Q: The target is a response regulator, with this sequence: MSSVHNTPNFDGWRALILHRPHQNVDALFAQCARIGIAAEQAWPDFPRDRSAEEFNVLLIDADMGHDEQFPWRQGEAPLPMIALIGSEAPGRIAWTIAQGADAQLLKPIGSAGLYSALMVASHSFVRRRALDRDVAALKDRLARRQELAEATALLMLRKNCGASEAYQHLRLTAMSRSCSIEDVAAAIVQEFENHGLKNADHGR

The starting nanobody, numbered sequentially along its chain, is: QLQLVESGGGLVQAGGSMRLSCAASRNIFFHEMGWHRQAPGKQRELVAKIEGDRTDYADSVKGRFTISRDNTKNTVYLQMNSLKVEDTAVYYCAAQTLLGLARYWGQGTQVTVSS

Backbone model:
Amino acid sequence: MSSVHNTPNFDGWRALILHRPHQNVDALFAQCARIGIAAEQAWPDFPRDRSAEEFNVLLIDADMGHDEQFPWRQGEAPLPMIALIGSEAPGRIAWTIAQGADAQLLKPIGSAGLYSALMVASHSFVRRRALDRDVAALKDRLARRQELAEATALLMLRKNCGASEAYQHLRLTAMSRSCSIEDVAAAIVQEFENHGLKNADHGR
Amino acid sequence: QLQLVESGGGLVQAGGSMRLSCAASRNIFFHEMGWHRQAPGKQRELVAKIEGDRTDYADSVKGRFTISRDNTKNTVYLQMNSLKVEDTAVYYCAAQTLLGLARYWGQGTQVTVSS
């Protein structure tokens, strides 16, 4: 017996189907029911009184869709998104790519296909969210490195010492306060901004 | 602006104990805190300082005085034991920023040790 039972379980999920009423939507409701998904239909816009957090997946109509349907920036959907495609016109395909669709399902919608689209969409969404977090973390680390360099330079000037000695001072200060070296650097930069630009607080 | 207010001073007999407190008006987490004293006709001198978990004391008070801080209360303490007549002075709380671009002083509290 292999590990083939590690397939995703979508039971208890909530889906929003952003499509005009149609027999394709009826077929999607039927497939959702078999999977254990609670589905809702809306058109043309993502409901203004609802949050994306209320849903686990969004199915969008690629044939009739447009940018203004969504409260987020193009390509920044905060949940897995499946494009429902009837026309394979290059412009409609390009639109679905720009929206950041995580999977697709071809019309006409039959009795099967949603589960595999959910598997692909879920995987793609998890991967793009992880990449977004990694990029954000790297940008934050870069900004903090710049602040650390500034604090080091300020210590070198103030204490008339080399970079190695200044950095050691930052490390020792951080250790003695049980905080990060970046927290110490931020405090030093803030002190310089407050007093190097204003002379009213000195000697009080 | 950081304000420092000392309390706990007064009259005590030689050999006695006294605890000074210094309340800060703002967060002192990154400040080096210290106690200084000035006896009549003398220069102000460092008594004790604390930076993070490191402490340092003047030789004349080692073993008798203890500086401590409570960052949650923004307060610094000076526990003074085995007091001597020569400890008589006005005691000042001081705070210094990490780069030393600003230093703040309290108004002082009188400690008088009688024989």

A: All the structures and binding effects discussed here are inferred by computation, not measured.

Q: What does M33E+G52V do in the first round?

A: Predicted affinity increases, and the pair becomes the baseline. In the binder's CDR1, M33 has no steady partner, whereas E33 forms a salt bridge with target R177. In CDR2, G52 only grazes the target, while V52 packs against its L172 and T173. Both changes plausibly help, but they arrive together and the pose shifts, so this round cannot divide the credit.

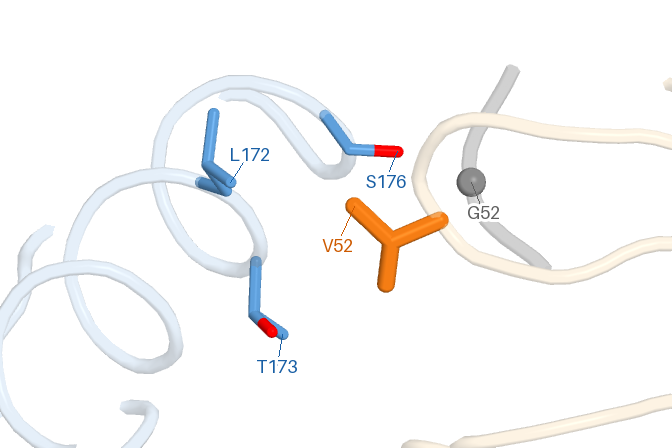
G52V near target L172, T173 and S176, with the old binder laid onto the new pose (old side chain gray, new orange, target residues blue). Dashes in these pictures mark polar contacts in a single prediction; the text follows the consensus of the predictions, so the two can differ.

Q: What about H31D, also in CDR1?

A: It is predicted to be beneficial and is carried forward. The histidine scarcely reaches target K159 and H169. Aspartate makes a salt bridge with the lysine and a hydrogen bond with H169, suggesting that this patch suits a negative charge.

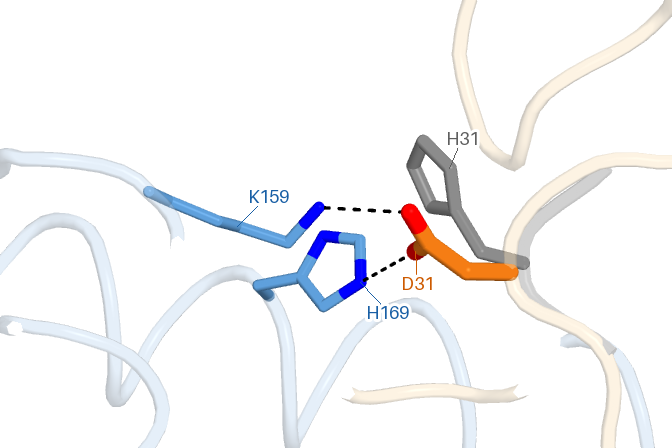
H31D beside target K159 and H169.

Q: How does V52I compare?

A: The substitution is predicted to be neutral, so V52 stays. In the current baseline valine rests against target L172; the larger isoleucine also reaches T173, with no evident benefit.

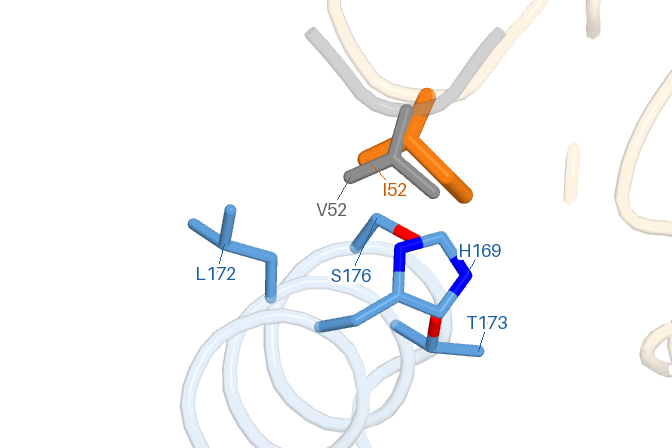
V52I with target H169, L172, T173 and S176.

Q: What happens with L99T in CDR3?

A: Predicted affinity decreases sharply. L99 nestles among target L154, L155, I188 and F192, and also lies against R158 and E191, both of which hydrogen-bond to its backbone. With threonine, no reliable pose emerges. A short, polar side chain probably cannot fill this largely hydrophobic pocket.

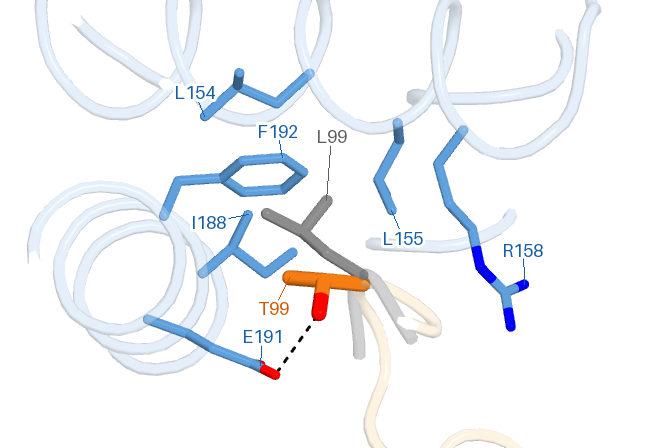
L99T among target L154, L155, I188 and F192.

Q: And I28Y+G100N?

A: Together they are predicted to be deleterious. Binder position 28 only brushes target R177 with either side chain. In CDR3, the backbone hydrogen bond at position 100 switches from target E191 to R158. Replacing the flexible glycine may distort the loop, though neither substitution is tested alone.

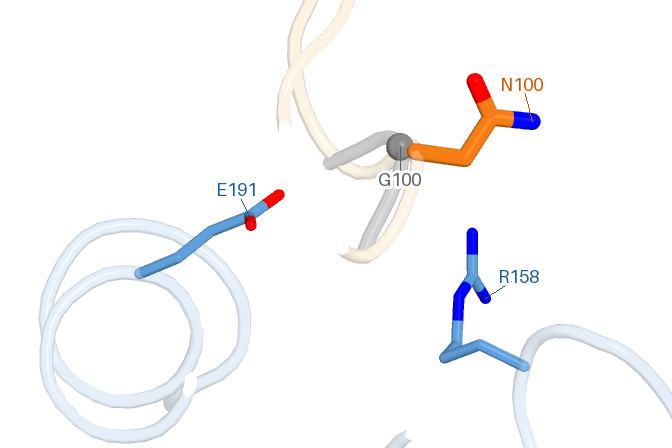
G100N with target R158 and E191.

Q: What comes of D31E+L101I?

A: Predicted affinity decreases. E31 keeps the aspartate's bonds to target K159 and H169. In CDR3, L101 lies against target R158, E191, F192 and H195, but isoleucine retains only E191 and H195, and binder G100 loses its bond to E191. The thinner packing is a plausible cause, although the longer acid could contribute.

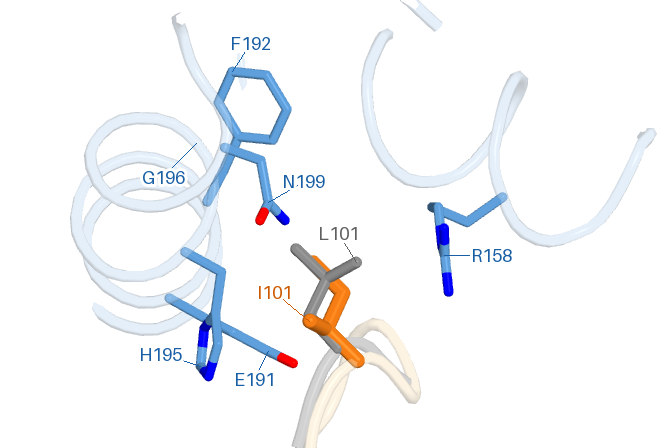
L101I near target R158, E191, F192 and H195.

Q: How does T97D fare?

A: It is predicted to be damaging. T97 in CDR3 hydrogen-bonds to target E191, whereas aspartate puts a negative charge beside that acid. The backbones of binder G100 and L101 also lose their bonds to E191, so repulsion appears to unsettle the loop's wider network.

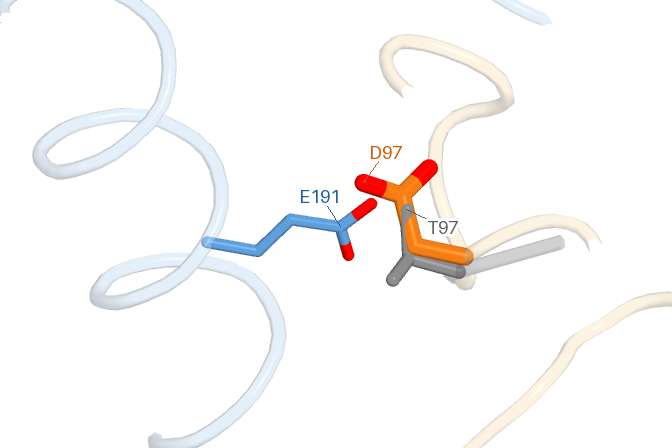
T97D next to target E191.

Q: What does V52G do?

A: Restoring the starting glycine decreases predicted affinity. Packing against target L172 disappears, leaving only a faint touch on S176. This isolates one of the first round's substitutions and indicates that valine contributes in its own right.

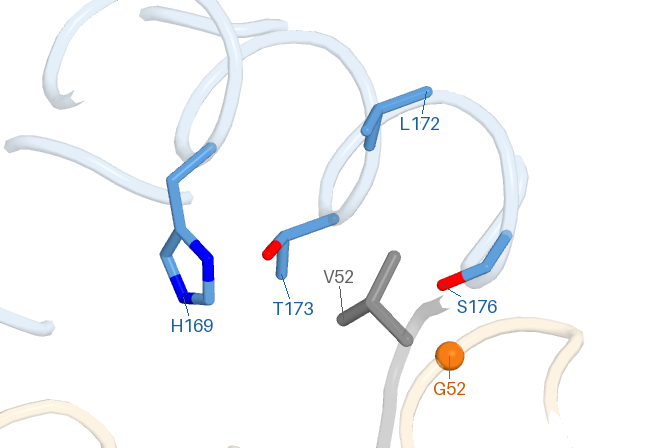
V52G with target H169, L172, T173 and S176.

Q: And D31K?

A: The charge reversal is predicted to be deleterious. The salt bridge to target K159 and the hydrogen bond to H169 both vanish, and the new lysine sits close to K159, where the positive charges presumably repel.

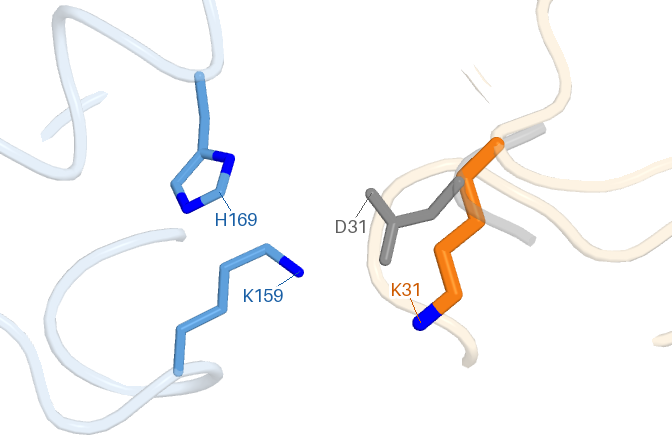
D31K beside target K159 and H169.

Q: What is the outcome of V52N+L98N?

A: The pair is predicted to be tolerated, with no gain, so the baseline stands. N52 still packs against target L172. In CDR3, N98 keeps leucine's contacts with target I188 and E191 and adds a backbone bond to K159. CDR1 contacts also shift from binder F29 toward N27 and I28. Neither substituted position seems strictly to need a hydrophobic residue, though opposing effects could cancel.

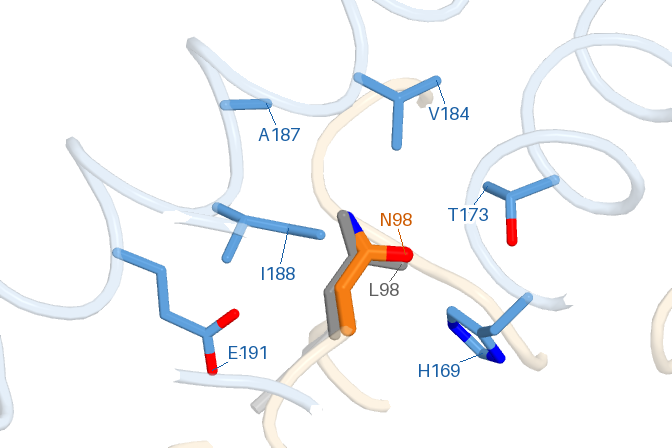
L98N near target V184, A187, I188 and E191.

Q: What about L99K?

A: It is predicted to be severely damaging. Leucine's close fit among target L154, L155, I188 and F192 gives way to a complex that cannot be modelled with confidence. Lysine has length to spare, but burying its charge there, near target R158, is probably costly.

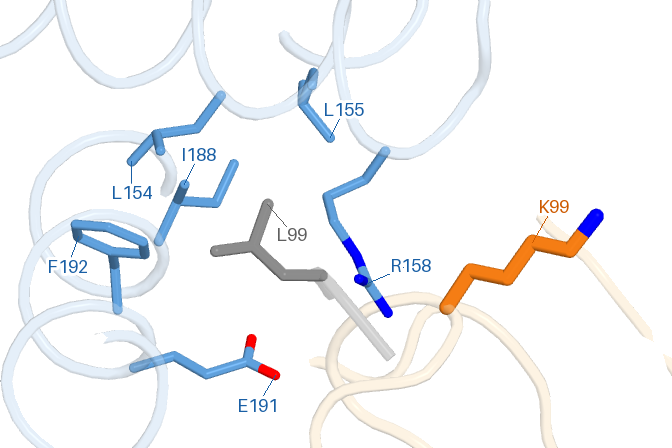
L99K laid onto the earlier design's pose, among target L154, L155, R158, I188 and F192.

Q: How does L98V turn out?

A: Predicted affinity decreases. Like leucine, valine touches target I188 and bonds to E191 through its backbone, and it even adds a backbone bond to K159. These contacts do not explain the decline.

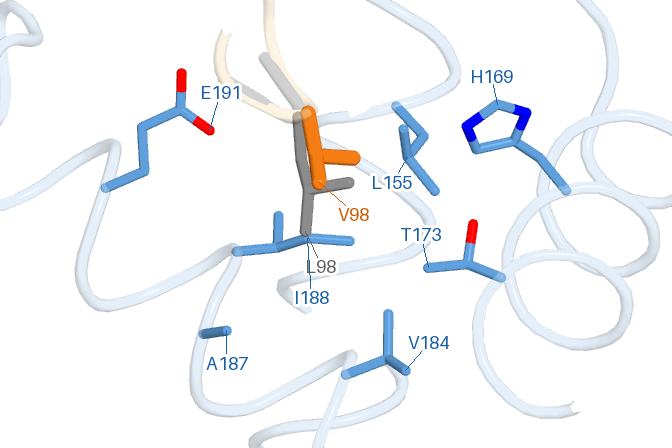
L98V near target V184, A187, I188 and E191.

Q: What happens with F29I in CDR1?

A: It is predicted to be advantageous and joins the baseline. Both side chains meet target R177 and V184, but isoleucine trades C179 and A187 for D183. Binder V52 regains target T173, and two framework residues add hydrogen bonds: R69 to target S176, and N71 to the backbone of R177. The smaller side chain may let this face of the nanobody settle more snugly.

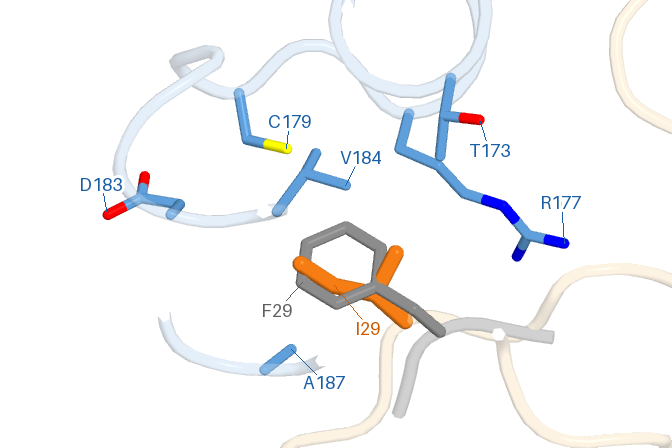
F29I with target R177, C179, D183, V184 and A187.

Q: And E32S?

A: Predicted affinity is essentially unchanged, and E32 remains. Either residue at this CDR1 position only skims target R177, so its charge seems to matter little.

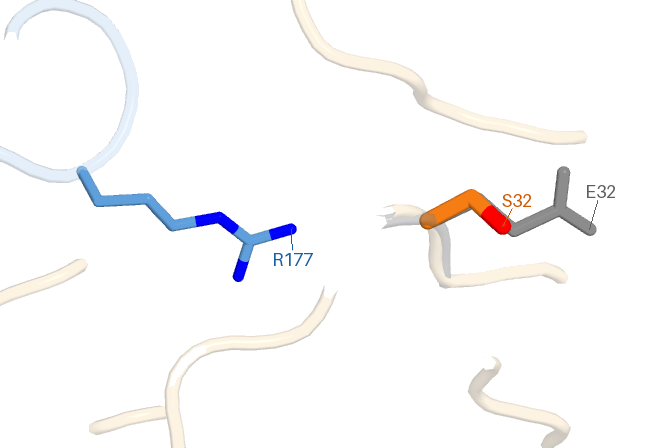
E32S near target R177.

Q: What does L99Q do?

A: It brings a large decrease in predicted affinity. Glutamine keeps the backbone bonds to target R158 and E191 and adds a hydrogen bond to the backbone of I188. However, it loses target L155 and F192, and binder L101 also parts from F192. An extra polar bond apparently cannot replace that hydrophobic packing.

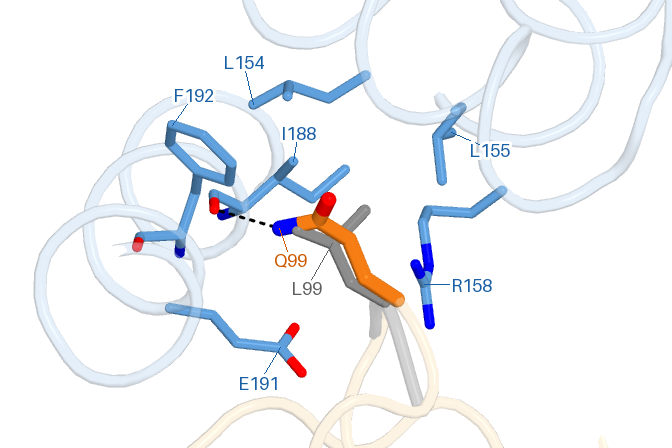
L99Q among target L154, L155, I188 and F192.

Q: How about I29V+G100M?

A: This combination is predicted to be deleterious. The shorter V29 keeps target R177 but no longer reaches D183 or V184. M100 leans on target R158, and its backbone bond moves there from E191, as with asparagine earlier. Either substitution could be responsible.

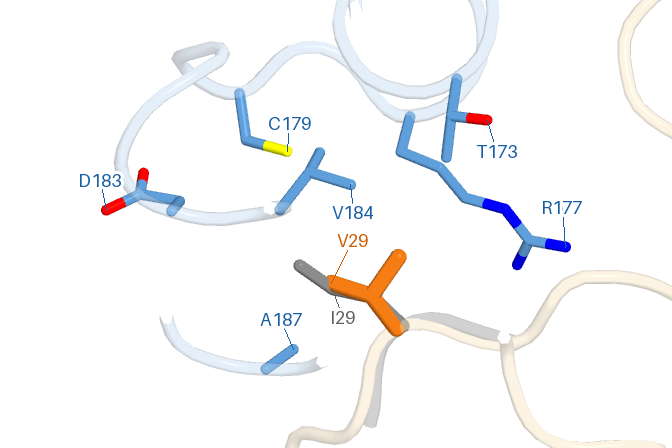
I29V with target R177, D183 and V184.

Q: What comes of F30K+D53K?

A: Predicted affinity decreases. K30 in CDR1 preserves the backbone bond to target R177 but brings a positive charge near it. K53 in CDR2 packs against target L172, which aspartate hardly reaches, while binder N71 loses its bonds to R177 and S178. Repulsion around R177 is a reasonable guess, but the two effects are not separated.

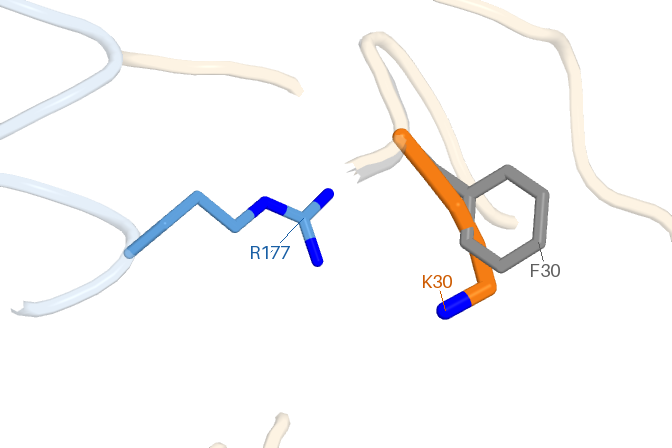
F30K beside target R177.

Q: And L99F?

A: It is predicted to be strongly deleterious. Phenylalanine keeps most of leucine's contacts but loses target L155. Elsewhere, despite some new contacts, the losses include the salt bridge from binder D31 to target K159. The bulky ring may shift how the binder sits, which suggests that shape matters here as well as hydrophobicity.

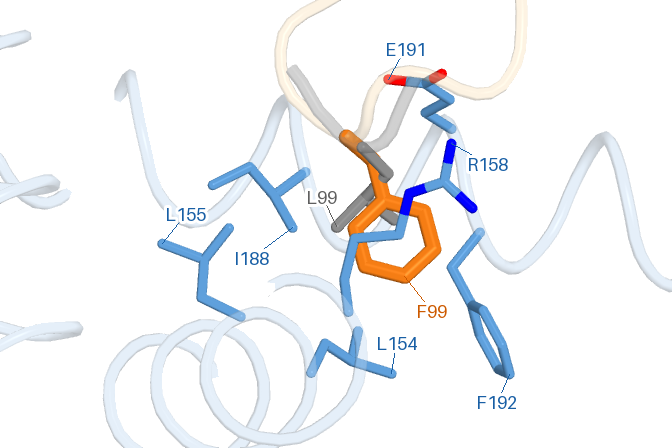
L99F among target L154, L155, I188 and F192.

Q: Which design is best overall?

A: The one carrying F29I+H31D+M33E+G52V, which has a confidently modelled interface and far higher predicted affinity than the start: QLQLVESGGGLVQAGGSMRLSCAASRNIIFDEEGWHRQAPGKQRELVAKIEVDRTDYADSVKGRFTISRDNTKNTVYLQMNSLKVEDTAVYYCAAQTLLGLARYWGQGTQVTVSS

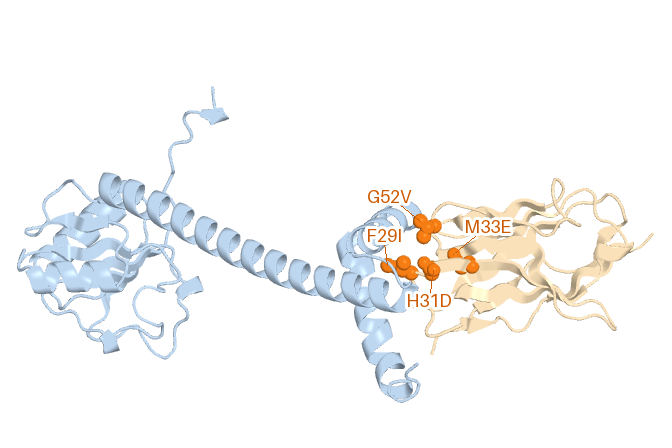
The whole final complex, with the target pale blue, the binder pale orange and side chains that differ from the start as orange spheres.

Q: What does this target want from a binder?

A: The predictions favor a CDR3 anchored by leucine at 99, in the pocket lined by target L154, L155, I188 and F192. The polar, charged and aromatic replacements tried there all fare much worse. Around it, binder T97 and the backbone of residues 98 to 101 hydrogen-bond to target E191. Leucine is preferred to valine at 98, and keeping G100 and L101 looks prudent, although those two are changed only alongside other substitutions.

In CDR1, the predictions favor acids facing the target's basic residues, D31 at K159 and probably E33 at R177, along with isoleucine over phenylalanine at 29. In CDR2, position 52 does best with a side chain, such as valine, that reaches target L172. Framework R69 and N71 add hydrogen bonds along target S176 to S178.

The changes to avoid are disturbing L99, leaving glycine at 52, and pairing like charges: an acid at binder 97, or lysine at 31 and possibly 30.